The target is FliS, the flagellar secretion chaperone from Halanaerobiales, and its sequence is: MTNYKASEQYAQTKIQTASGGDLVVMLYQGCIKFMRLAKKSMEEDNIHNTNEYLIRSQDIIMELLTTLDGEKGGEVATNLAALYEYMYRELIQANMKKDPEKIDQVESMMLELLEAWKEAVKQDRKENGRDRLDVMTGGR
The starting binder, a 91-residue minibinder, reads: MSDYERPLDRLERSIDKIAKARGIDSPEEIEELKAELFVQLINFKLESIRSKNSLKRALDLLKSAFGGDDPKFKSIVKKFGDDDDDDDDDD

Predicted structure:
């Protein structure tokens, strides 16, 4: 019951770069949402929720790190990975010090990267739609 | 690396290095290169248990952040699979 390469599983395992880009964009949006919830929880002195939301933000950053294609990205992937590690550490410090300004700094960096990712996904779709008439590119 | 803006600047400089190596110097072409490189950095391939576990964690995190009924979440789930909770393709 596990070998699904004949049809649906082939389609399911075939994740185009554009589809992965949509996943990355949504992960960024989720991380930002959790960071904002963490800041709100800090204002309320809700230590449990502060920890919970920051841990979820960290989990998303770690997942973004593991989705990088180190073979295709070379130095760019290495530097993006280092940036994700920096953000991860800053969120740990923000939690330890209960410092919402550190969360603001990470949020600002993620918002900048988010816009770059959105533009990258948009450009990839435009190129695929224009140059690949013979393939079914439909926003993938 | 101690400056939170420096890591972002390092990323931008590595893109500029690739642009220089390719003879690209217009701002428009550099932005196109950046977009190409970012899109190529994504590795959500089903080729190992690691990749499947990573996708499952990502979807669980998104479900936690937005709820299972969120239209964007549902759209993402459809792009990566047929059934919403069945990340499972046992090898």
Everything you'll hear, structures and effects on binding alike, was computed; no laboratory binding measurement stands behind any of it.

The first mutation was F38H, in the middle of the binder's helix 2. With F38H introduced, the predicted affinity of the binder for the target fell. In the baseline, F38 packed against the target's A116 and W117. The model couldn't place H38 with confidence, so its new contacts can't be read. My inference is that a smaller, more polar ring was a poorer partner for that greasy pair. The baseline kept F38.

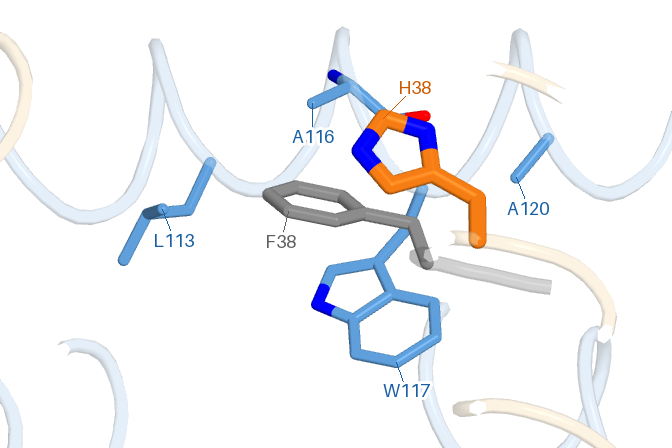
F38H in close-up, with the old side chain in gray, the new one in orange and the target's L113, A116, W117 and A120 in blue. These views use one predicted model apiece and draw its polar contacts as dashes; the description keeps to bonds found in a majority of the models.

Next came N43R, further along helix 2. Predicted affinity for the target after N43R: unchanged. N43 had no steady contact with the target, while R43 formed a salt bridge with the target's D124, as opposite charges will. The binder's K45 also picked up packing on V24. Why a new salt bridge brought no predicted gain, the contacts don't say. N43 stayed in the baseline.

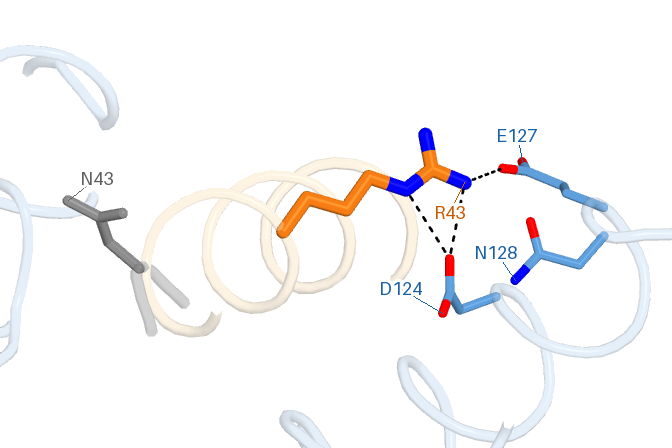
N43R in close-up, with the old binder laid onto the new pose and the target's D124, E127 and N128 drawn.

Then we returned to position 38 with F38Y. The F38Y variant's predicted binding to the target paralleled that of the running best. Y38 packed on A116 and W117 just as F38 had, though the pose shifted and a few contacts changed elsewhere: the binder's L41 let go of the target's L68, for instance. Tyrosine keeps the large aromatic ring, which probably explains why it was tolerated where histidine wasn't. The baseline still carried F38.

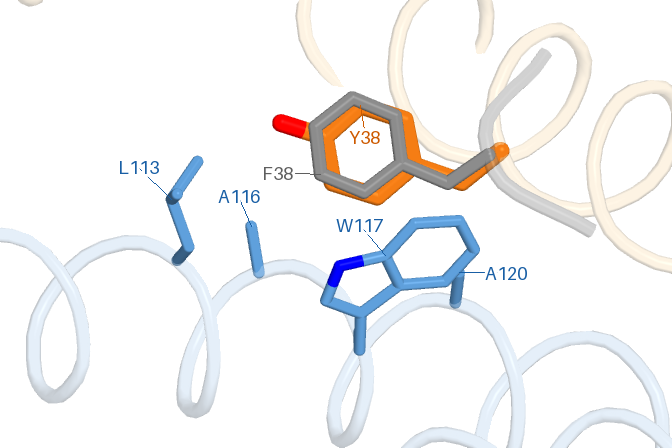
F38Y in close-up, with the target's L113, A116, W117 and A120.

The fourth variant carried F66V, near the end of the binder's helix 3. I'd call F66V a clear loser for binding the target, as predicted, and by a large margin. F66 had packed across M26, Q29, G30 and K33 of the target. V66 had no reliable modelled position, so we can't list what replaced those contacts. Valine is much smaller and has no ring, so it probably couldn't cover the same surface. F66 was retained.

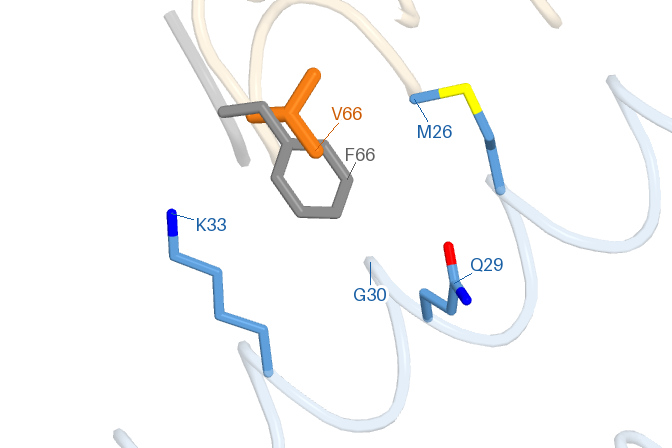
F66V in close-up, with the target's M26, Q29, G30 and K33.

I42L swapped one greasy side chain for another on helix 2. With I42L introduced, the predicted affinity of the binder for the target held steady. I42 had touched G20, G21, V24 and W117; L42 kept only G21 and W117. Meanwhile the binder's K45 packed on V24 and its S48 on T67, while L41 lost L68. The two side chains are alike in size and greasiness, which likely accounts for the tie. I42 stayed.

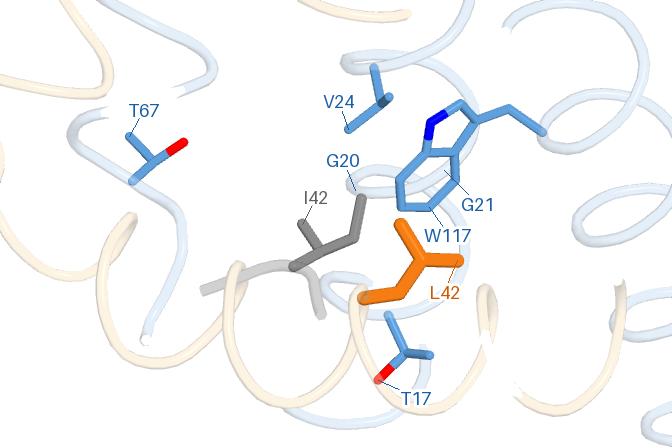
I42L in close-up, with the target's T17, G20, G21, V24, T67 and W117.

In helix 3, R57K exchanged one positive charge for another. Predicted affinity for the target after R57K: unchanged. R57 had made a salt bridge with the target's E63; K57 was modelled packing on E63 without that salt bridge. K45 again gained V24. Keeping a positive charge beside an acidic residue may have been enough here. The baseline went on with R57.

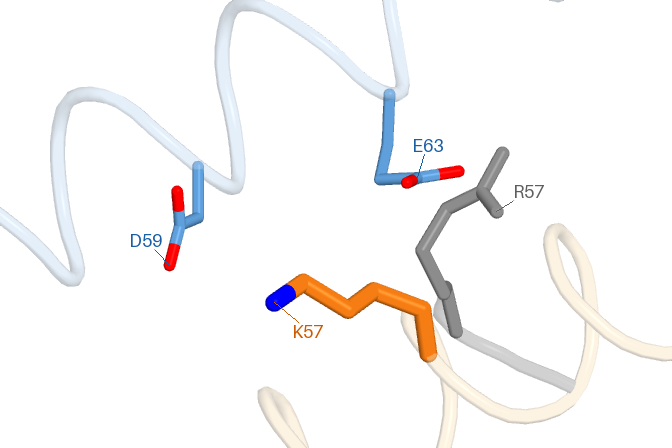
R57K in close-up, with the target's D59 and E63.

S2T sat in the loop at the very start of the binder. The S2T variant's predicted binding to the target paralleled that of the running best. Neither S2 nor T2 had a steady target contact, and the two residues are both small and polar, so a tie is unsurprising. The one listed change was far from the mutation, where L41 lost its packing on L68. S2 remained.

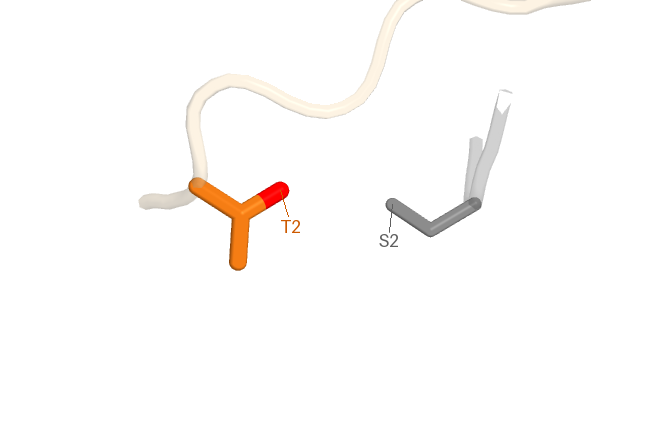
S2T in close-up, with the old binder laid onto the new pose and no target residue close enough to be drawn.

K72W put a large aromatic side chain on helix 4. I'd call K72W a loser for binding the target, going by the prediction. K72 had packed on the target's M26 and hydrogen-bonded to Q29. The model gave W72 no trustworthy placement. Tryptophan is bulky and can't replace lysine's charge, and either difference could be to blame; this one variant can't separate them. K72 was kept.

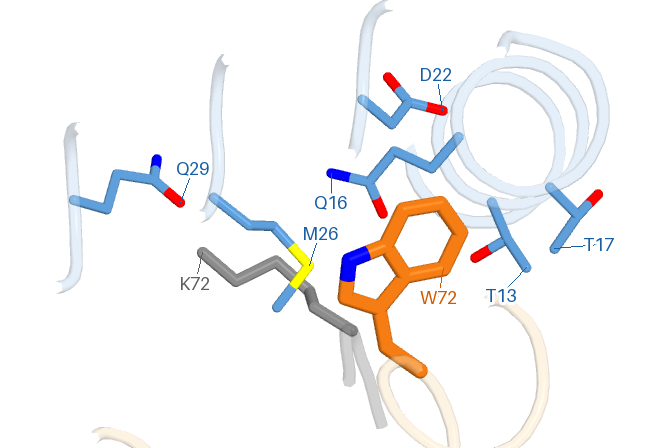
K72W in close-up, with the target's T13, Q16, T17, D22, M26 and Q29.

R10P fell near the start of helix 1. With R10P introduced, the predicted affinity of the binder for the target rose. R10 had hydrogen-bonded to the target's N79 through both its backbone and its side chain; P10 kept the backbone bond alone. Elsewhere, I42 gained T17 and K45 gained V24, while P7 lost L83 and S14 lost its hydrogen bond to N79. So arginine's side-chain bond looks dispensable, although the contacts don't explain the gain itself. P10 joined the baseline.

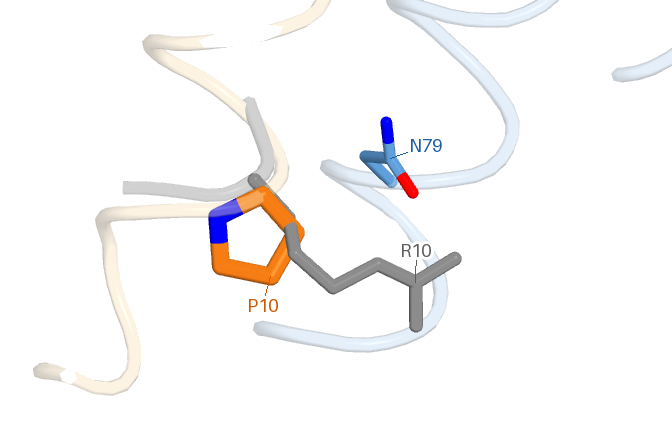
R10P in close-up, with the target's N79.

On that new baseline we tested A65E, near the end of helix 3. Predicted affinity for the target after A65E: greatly reduced. A65 had packed on the target's F34, and its backbone had hydrogen-bonded to K33. E65 couldn't be positioned with any confidence. Glutamate is far larger than alanine and brings a charge to a spot beside an aromatic ring; its size alone may have been too much. A65 stayed in place.

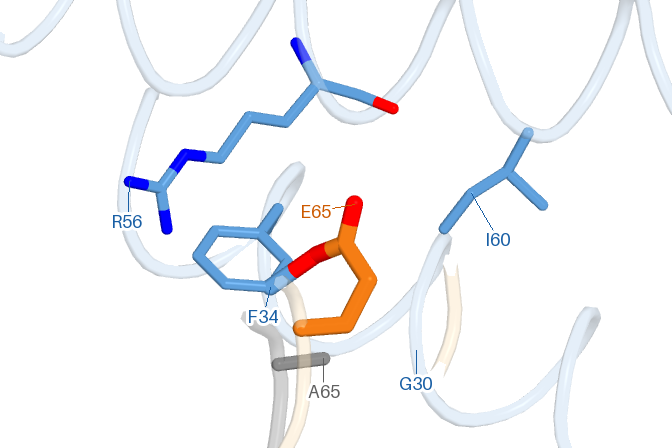
A65E in close-up, with the target's G30, F34, R56 and I60.

F44G stripped a whole aromatic side chain from helix 2. The F44G variant's predicted binding to the target outperformed that of the running best. F44 had packed on D69, K72 and G73 of the target; G44 made only slight contact with D69. The binder's E47 also ended up near D69, a pairing of like charges that shouldn't help. Perhaps a greasy ring was simply a poor match for a surface that includes two charged residues. G44 was carried forward alongside P10.

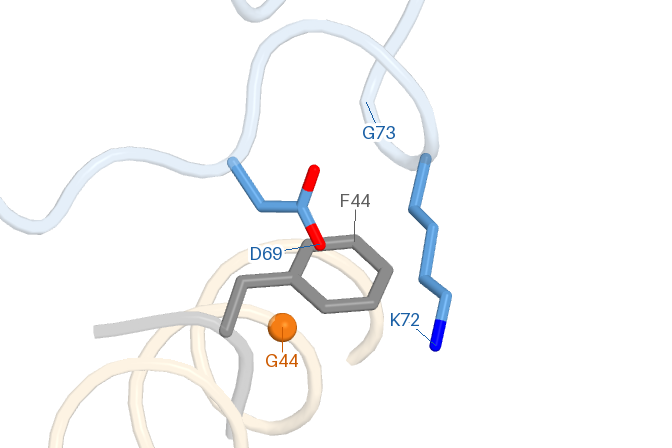
F44G in close-up, with the target's D69, K72 and G73.

We came back to position 65 with A65V, a much gentler change than glutamate. I'd still call A65V a loser for binding the target, and the predicted drop was large. This time the pose was readable. V65 packed on G30, K33 and F34, more residues than A65 had touched, but the backbone hydrogen bond to K33 was gone. S48 and S54 gained contacts, with T67 and E63, while E47 lost a salt bridge with the target's K72. With both larger residues faring badly, the likeliest reading is that space was tight here. A65 held its place.

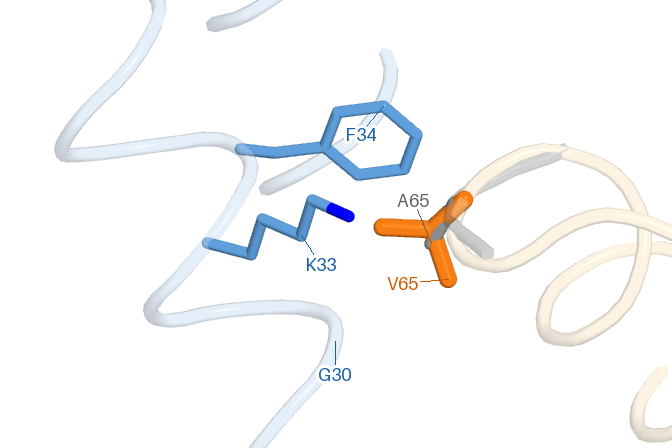
A65V in close-up, with the target's G30, K33 and F34.

S14A was a small trim on helix 1. With S14A introduced, the predicted affinity of the binder for the target held steady. S14 had packed on E75 and V76, and A14 kept only E75. L11 lost L80, while S48 gained T67. Both side chains are small, so little was probably at stake, and the serine's hydroxyl seems not to have mattered. S14 stayed in the baseline.

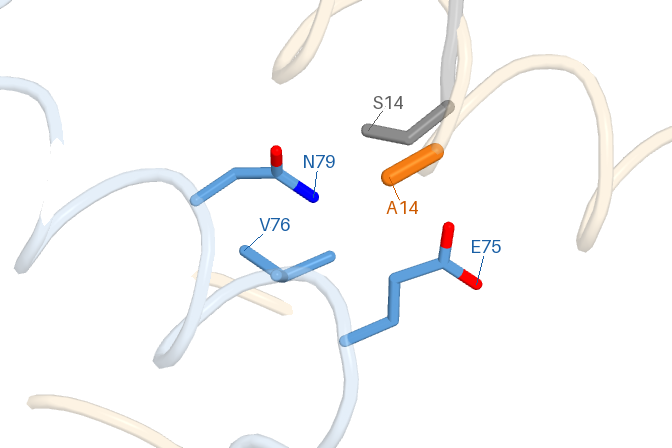
S14A in close-up, with the target's E75, V76 and N79.

S54R placed a long, positively charged side chain at the start of helix 3. Predicted affinity for the target after S54R: improved. S54 had only grazed E63 and T67. R54 formed a salt bridge with E63 and packed on T67. Nearby, the side chains of K45 and S48 hydrogen-bonded to the backbone of L64 and T67. On the other side of the ledger, A58 lost E63, and E47 lost its salt bridge with K72. Opposite charges meeting at E63 probably helped. R54 joined P10 and G44 in the baseline.

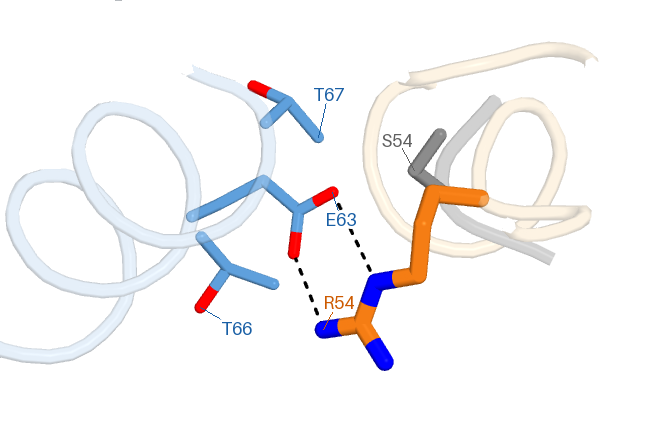
S54R in close-up, with the target's E63, T66 and T67.

L8P brought a second proline to the start of helix 1, two positions before P10. The L8P variant's predicted binding to the target fell far short of the running best. L8 had packed on L83, M109, E112 and L113; P8 made only a faint contact with L83. R6 lost its salt bridge with E112, and L11 lost N79. P10 did gain L83, and F38 gained A120. Losing so much greasy contact is a plausible cause of the drop. L8 was kept.

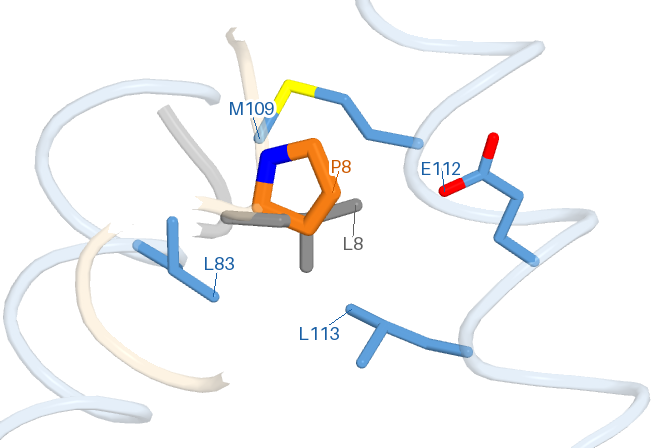
L8P in close-up, with the target's L83, M109, E112 and L113.

L46I was another like-for-like exchange on helix 2. I'd call L46I neutral for binding the target, again as a prediction. L46 packed on Q16 and G20, and so did I46. The binder's F80 gained contact with G20 as well. Equal size and equal greasiness fit that result. L46 stayed.

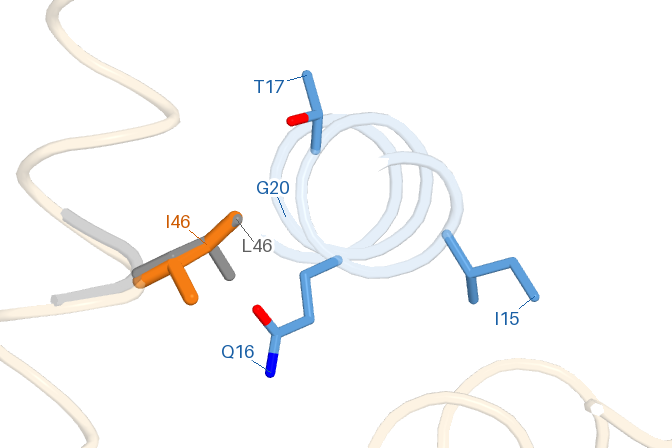
L46I in close-up, with the target's I15, Q16, T17 and G20.

That was the final trial, so the best design overall was the starting binder plus R10P, F44G and S54R. It was predicted to bind far better than the start, with a confidently modelled interface. Its sequence is: MSDYERPLDPLERSIDKIAKARGIDSPEEIEELKAELFVQLINGKLESIRSKNRLKRALDLLKSAFGGDDPKFKSIVKKFGDDDDDDDDDD

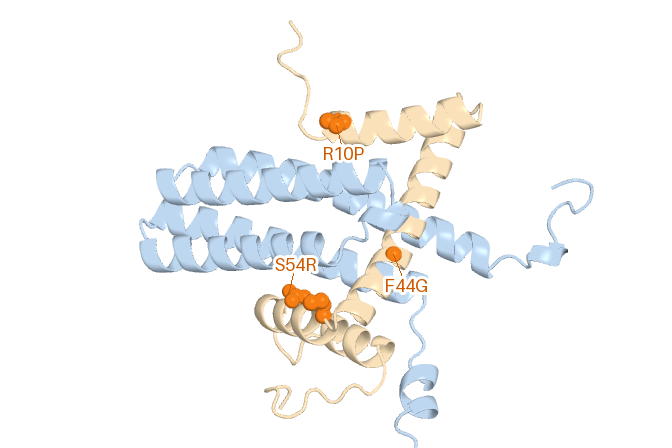
The whole final complex, with the target in pale blue, the binder in pale orange and the side chains that differ from the start as orange spheres.

So what does this target want from a binder? The predictions favor greasy side chains at a few key positions. L8 should stay large and greasy against L83, M109 and L113. Position 38 needs a big aromatic ring over A116 and W117: phenylalanine and tyrosine both served, histidine didn't. F66 covers M26, Q29 and G30, and valine was a poor substitute. Positions 42 and 46 accept either leucine or isoleucine.

Position 65 favors something small. Valine and glutamate both did badly there, and valine did so while touching more of the target, so a longer contact list isn't a better design.

For charge, the predictions favor a positive side chain facing E63, from R54 and from either arginine or lysine at position 57. Don't expect every salt bridge to pay, though: the one N43R made with D124 brought no predicted gain.

Finally, some contacts look worth giving up. Proline at position 10 and glycine at position 44 were each favored despite dropping side-chain contacts. Avoid a greasy ring at 44, beside D69 and K72, and avoid tryptophan at 72. And don't read R10P as a license for proline: two residues earlier, it was among the costly changes.